Mutating a minibinder against an Rrf2 family transcriptional regulator

The target is an Rrf2 family transcriptional regulator: MRVSQKLEYACRAMAQLAKQADAKTITRLDEIAQREAVSSNFLVQILNDLRRSGLVTSKRGKFGGYLLSGKVDDITLFDIVQSVEPTLLEDTTNTEGASGAAVNKAWSSASTIFAASLRTIKLTDLTETDSGPMFYI

The starting minibinder is: HLVAEFRRRLRRRLRDLRRNIRKEPENGEAYVKVMEGIAAKAEAAVAEEVASGKLPRRDQRQLRRGLRRFKRKFREVKRRVARAKRAANQ

Predicted structure:
Amino acid sequence: MRVSQKLEYACRAMAQLAKQADAKTITRLDEIAQREAVSSNFLVQILNDLRRSGLVTSKRGKFGGYLLSGKVDDITLFDIVQSVEPTLLEDTTNTEGASGAAVNKAWSSASTIFAASLRTIKLTDLTETDSGPMFYI
Amino acid sequence: HLVAEFRRRLRRRLRDLRRNIRKEPENGEAYVKVMEGIAAKAEAAVAEEVASGKLPRRDQRQLRRGLRRFKRKFREVKRRVARAKRAANQ
């Protein structure tokens, strides 16, 4: 499996916003870009996707920026993928041909397990700064 | 500290598992399969910490106890998912 640069940057941006969620701090685009080493131009595209899907809110004005929408504890890796790269979640196999039903069943099963895995990974798992195997369970 | 964090993370995992199954009962087996992977990681993490020789024996016992409790509760969830699937196939 290969994670696209867009998806990787979206996860970093979301993690940065999650680190600010308790303080409800509005974070500027240039601050996200600098802290997470993401190009500002690409980040604009990513943040628009995240805003359209309801994961982030933007505030206008001199002191504007971005913050998470809703509860940080409810956001999963699935939500981020769905927002910026939903085609990663698609199973486009059909049931045609003598083996088509079995092939479709196999890929549908794998796709369901993949989606469940993404829904199990919380955004807050990406804000952990401690090391050691106990802190990544 | 380490024991408390381990127990906190396992409780979170069970809570999230039950919530996901409640929201998507048709996908209960998929969530169980994902949690089996997490359970294996938890077992390996306890074994690694015990093998390091750096933990007091009290902490080793508490890690093992927490892991056993988690596994017991996870088995209960697995049985409920299996029963629900059999009922749906009737």

Every structure and outcome below reflects a computed view of the interface, not a laboratory measurement.

1. It would seem that Y31W, in binder helix 2, leaves predicted affinity for the target lower. Tryptophan rests against target A116 and R119, as tyrosine does, but helix 1 loses the salt bridges from R12 and R13 to target D125 and from D16 to target K122. The larger ring may shift the binder enough to separate these pairs. The starting design remains the parent sequence, the best so far and the basis for the next trial.

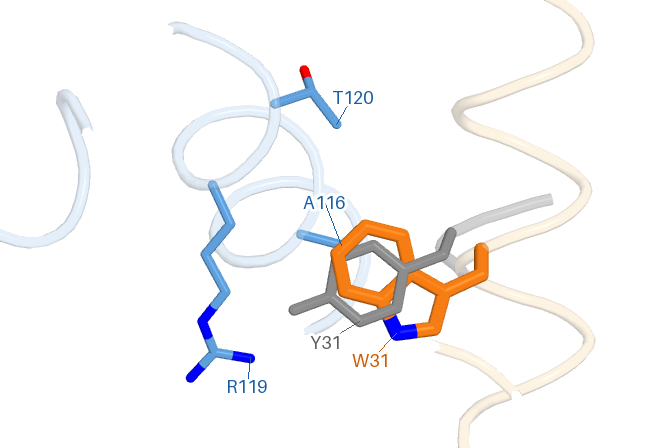
Y31W beside target A116, R119 and T120, with the old side chain gray, the new one orange and target residues blue. Only one of the repeated predictions is pictured each time, with dashes for its possible hydrogen bonds; the discussion ignores those that don't recur across predictions.

2. Under E5L and E49K, predicted affinity holds steady. Leucine in helix 1 keeps the contact with target F135 and removes a negative charge near target E128, while lysine in helix 2 lies against target M134, as glutamate does. Relieving the apparent repulsion brings no net gain in this pairing, and neither mutation is kept.

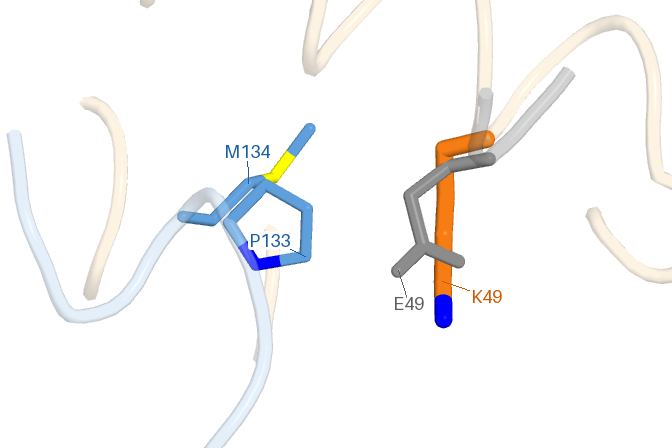
E49K beside target P133 and M134.

3. Predicted affinity for the E24Y variant stays about the same. This binder loop position trades its salt bridge with target R119 for packing against the same residue, and binder R19 loses its salt bridge with target D74. An aromatic ring can lie favorably along an arginine, which may offset the lost charge pairing. The parent sequence keeps E24.

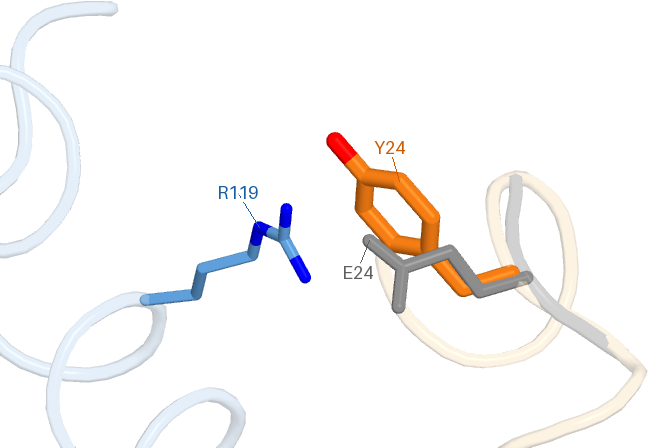
E24Y next to target R119.

4. It would seem that V46I leaves modelled affinity where it was. Either side chain reaches from helix 2 to target M134, and no other contact changes. The extra methyl group appears to fit without adding anything useful, so valine stays.

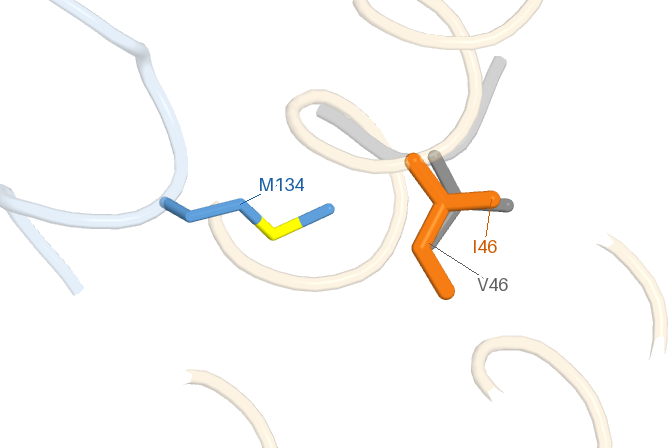
V46I next to target M134.

5. Under L10F and N27E, predicted affinity goes down. Position 10 in helix 1 only grazes target I137 with either side chain, while loop position 27 largely withdraws from target T112. Binder R13 loses its salt bridge with target D125, and target M134 exchanges contacts with binder A45 and E49 for E5 and R9. Either mutation could be responsible, and both are dropped.

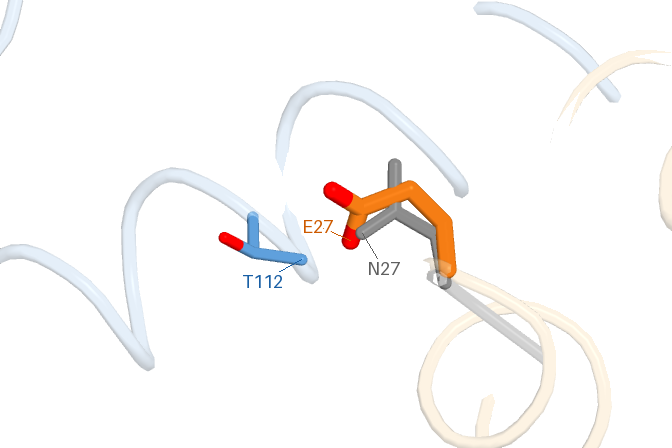
N27E near target T112.

6. Predicted affinity for the A45W variant is essentially unchanged. Tryptophan in helix 2 retains alanine's contacts with target P133 and M134, reaches target I137 and hydrogen bonds to the P133 backbone. However, binder R13 loses its hydrogen bond to target T120, and binder A42 and E49 part from target I137 and M134, respectively. Gains and losses seem to cancel, and A45 remains.

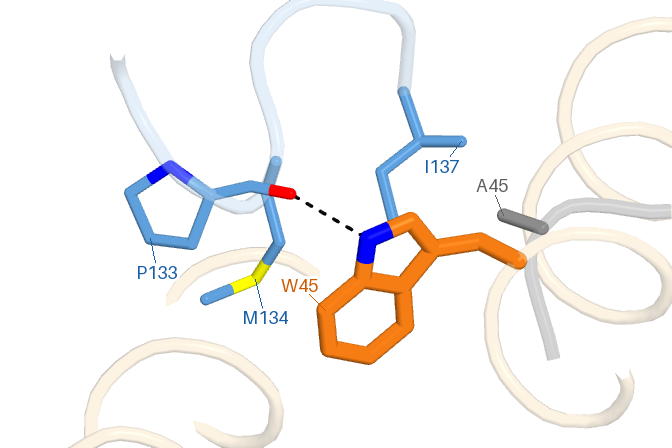
A45W among target P133, M134 and I137.

7. It would seem that E5R with Y31Q leaves expected affinity lower. In the parent sequence, E5 touches target F135 near the like-charged E128, and Y31 covers target A116 and R119. The variant cannot be placed reliably on the target, so its contacts are unknown. Loss of the aromatic surface is a plausible cause, but the mutations are not separated, and neither is kept.

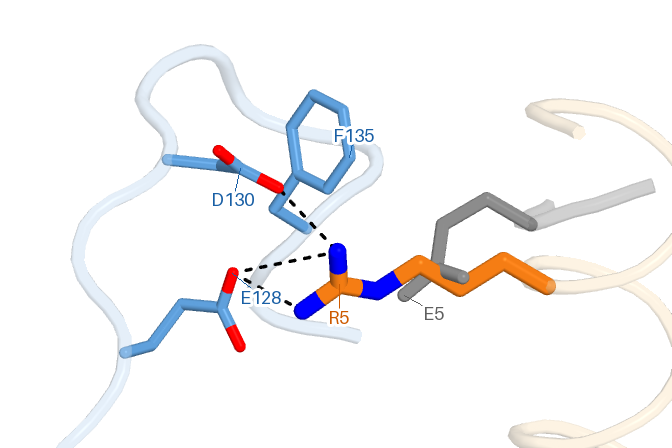
E5R with target E128, D130 and F135.

8. Under R9K and E24D, predicted affinity goes up. Lysine in helix 1 preserves the salt bridge with target E128, while the packing and backbone hydrogen bond at this position move from target F135 to M134. Aspartate in the loop still pairs with target R119. The smaller side chains may fit better while conserving charge, although neither can be credited alone. Both enter the parent sequence.

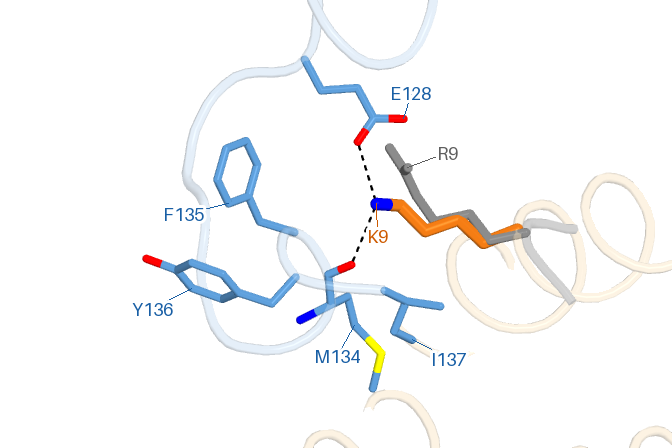
R9K with target E128 and M134 through I137.

9. Predicted affinity for the variant with D16Y and K41D goes down sharply. Tyrosine in helix 1 still touches target K122 but cannot replace aspartate's salt bridge to it. Position 41 in helix 2 is marginal throughout, brushing target Y136 and I137 before and only I137 after. The lost charge pair is the most visible explanation, though the charge reversal at 41 may contribute. Both mutations are discarded.

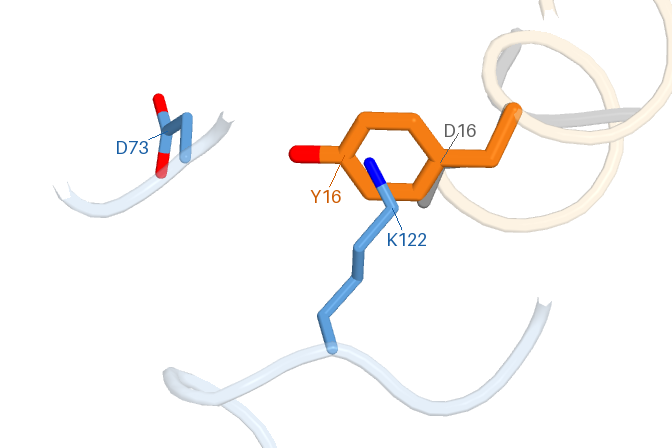
D16Y near target D73 and K122.

10. It would seem that K9I leaves predicted affinity about where it was. Isoleucine gives up the salt bridge with target E128 and the hydrogen bond to the target M134 backbone, but nestles against both M134 and I137. Nonpolar packing apparently compensates for the polar interactions here. The parent sequence keeps K9.

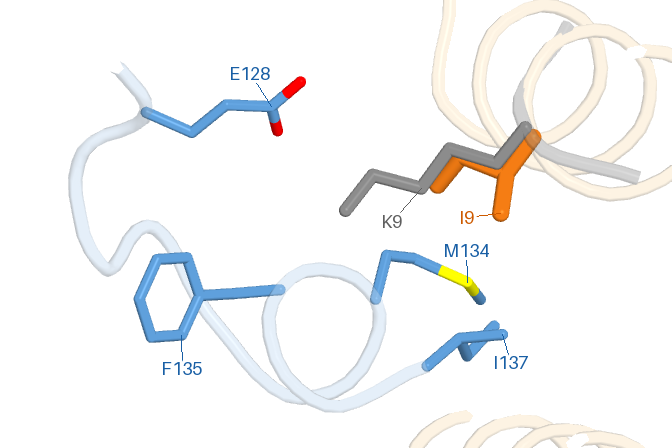
K9I with target E128, M134, F135 and I137.

11. Under R12F, computed affinity goes down. Arginine in helix 1 forms a salt bridge with target D125, whereas phenylalanine finds no lasting partner. A new hydrogen bond from binder Y31 to target R119 does not make up the difference. This single mutation suggests that the positive charge facing target D125 is useful, and R12 stays.

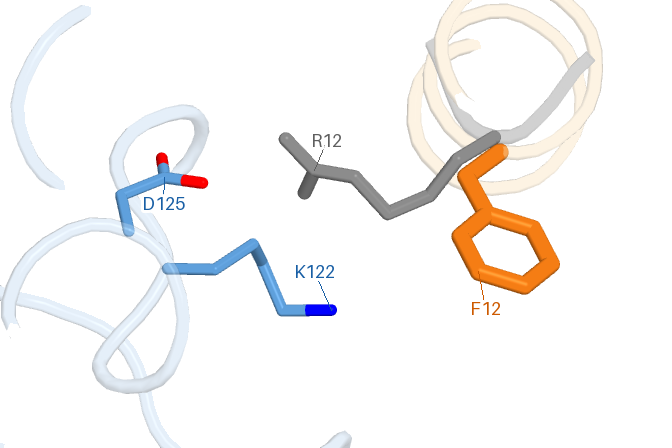
R12F near target K122 and D125.

12. Predicted affinity for the variant with E5Q and D24V falls steeply. Glutamine turns a glancing contact with target M134 into packing, but valine loses the salt bridge with target R119 and makes no stable contact in its place. Since tyrosine is tolerated in trial 3, position 24 may need to engage R119 by either charge or packing. A cost from E5Q cannot be excluded, and neither mutation is retained.

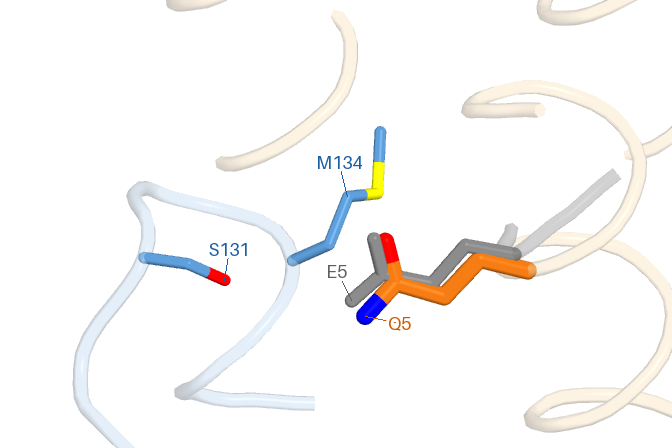
E5Q beside target S131 and M134.

13. It would seem that N27S with A42L leaves modelled affinity much lower. The shorter serine scarcely reaches target T112. Leucine in helix 2 keeps alanine's contact with target I137, which binder K9 now also touches, but K9 loses its hydrogen bond to target M134, and binder A45 separates from target M134 and I137. Crowding by leucine, a looser loop contact as in trial 5, or both could explain the result. The parent sequence is unchanged.

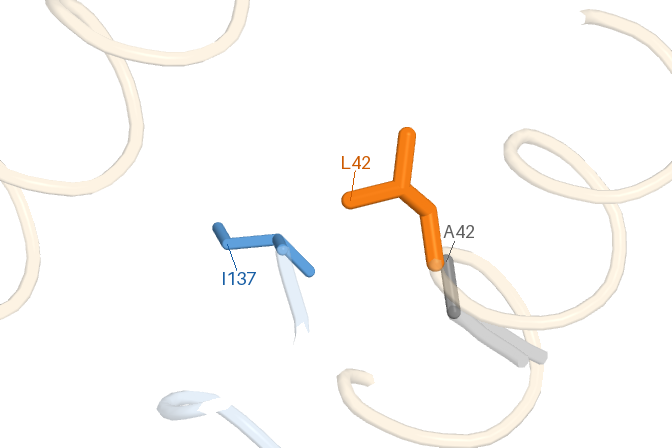
A42L next to target I137.

14. Under R19E and D24E, predicted affinity rises. Arginine at 19, in helix 1, pairs with target D74 but also lies near the positive target K122; glutamate there has no persistent target contact. At 24, the restored glutamate keeps the salt bridge with target R119 and adds packing against it. Reduced repulsion, closer loop contact or both may outweigh the lost pairing with target D74. Both mutations are carried forward.

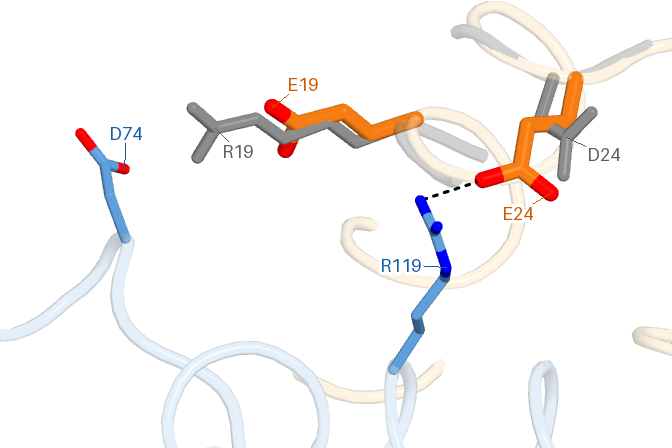
D24E and R19E with target D74 and R119.

15. Predicted affinity for the E49Y variant goes up. Glutamate in the current parent sequence touches only target P133. Tyrosine spans target P133 and M134 and hydrogen bonds to the M134 backbone. Binder E5 and K9 gain contacts with target M134 and I137, respectively, while binder A45 and L63 leave M134 and R12 stops packing against target K122. A ring with a polar tip plausibly suits these nonpolar side chains and their exposed backbone. Y49 joins the parent sequence.

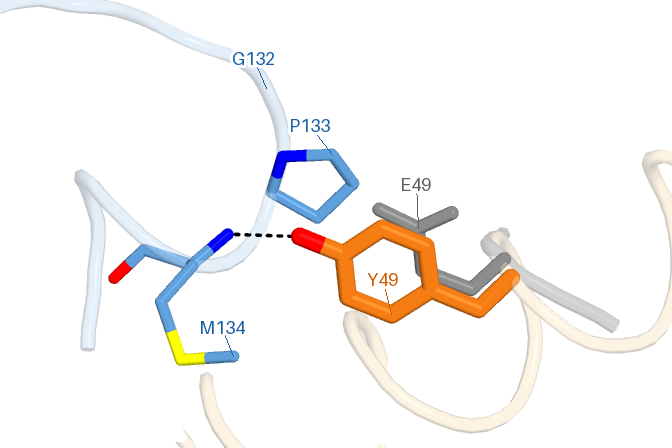
E49Y alongside target G132, P133 and M134.

16. It would seem that V34Y with E48D, both in helix 2, leaves predicted affinity far lower. Valine sits against target A116, S117 and T120, whereas tyrosine loses the A116 contact, perhaps because it is too large to settle onto this helical face. The shorter aspartate at 48 only skims target P133. Either loss may matter, and neither mutation is kept.

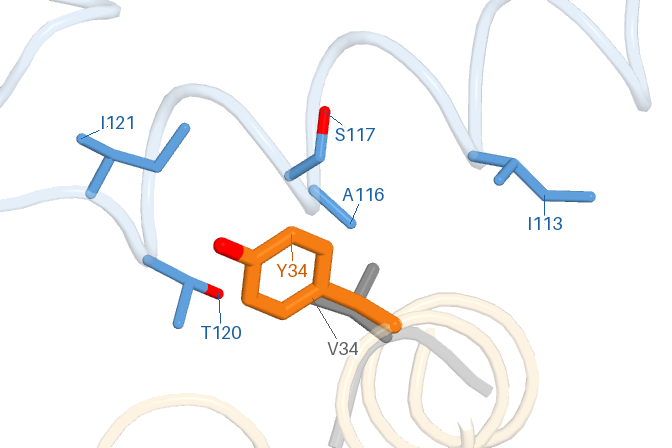
V34Y with target I113, A116, S117, T120 and I121.

17. Under R13P and Y31V, expected affinity drops sharply. In the parent sequence, R13 pairs with target D125 and hydrogen bonds to the backbone of target T120 and I137, while Y31 rests on target A116 and R119. No dependable bound arrangement emerges for the variant, so any explanation rests on general chemistry. Proline cannot make arginine's interactions and tends to disrupt a helix, and valine offers less surface than tyrosine. Both are rejected.

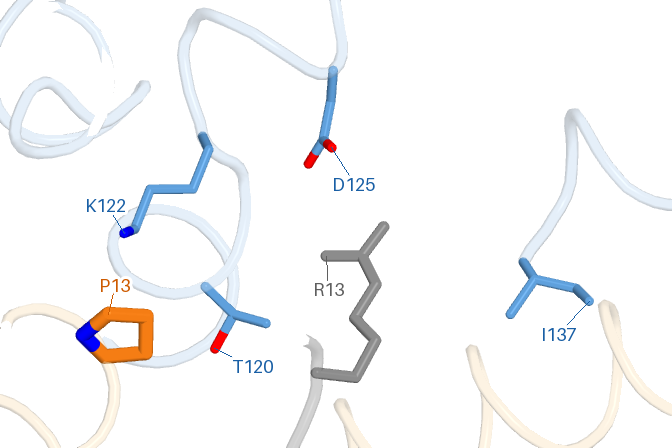
R13P, with the variant laid onto the parent sequence's pose, near target T120, K122, D125 and I137.

The best design comes from trial 15. It differs from the start by R9K, R19E and E49Y, position 24 having returned to glutamate. Its interface is modelled with confidence, and its predicted affinity is far higher than that of the starting design.

Its sequence is: HLVAEFRRKLRRRLRDLRENIRKEPENGEAYVKVMEGIAAKAEAAVAEYVASGKLPRRDQRQLRRGLRRFKRKFREVKRRVARAKRAANQ

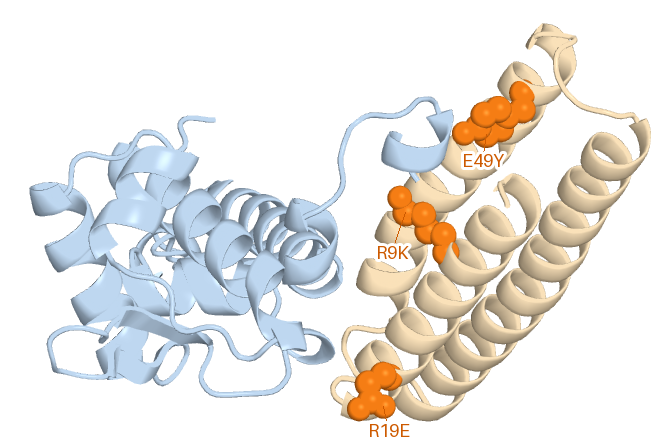
The whole final complex, with the target pale blue, the binder pale orange and the side chains changed by R9K, R19E and E49Y as orange spheres.

The predictions favor a binder that matches the target's charges along helix 1: arginines at 12 and 13 for target D125, and aspartate at 16 for target K122, possibly helped by removing the positive charge at 19. Position 9 accepts either lysine, which pairs with target E128, or isoleucine, which relies on packing. In the loop, position 24 does well with an acid or a tyrosine that engages target R119, and asparagine at 27 maintains contact with target T112.

Along helix 2, the predictions favor Y31 and a compact V34 against the target helix around A116, a small A42 against target I137, and tyrosine at 49 over target P133 and M134. They most directly disfavor tryptophan at 31 and phenylalanine at 12. Paired mutations suggest, less certainly, avoiding proline at 13, loss of the acid at 16, valine at 24, smaller nonaromatic residues at 31, and added bulk at 34 or 42.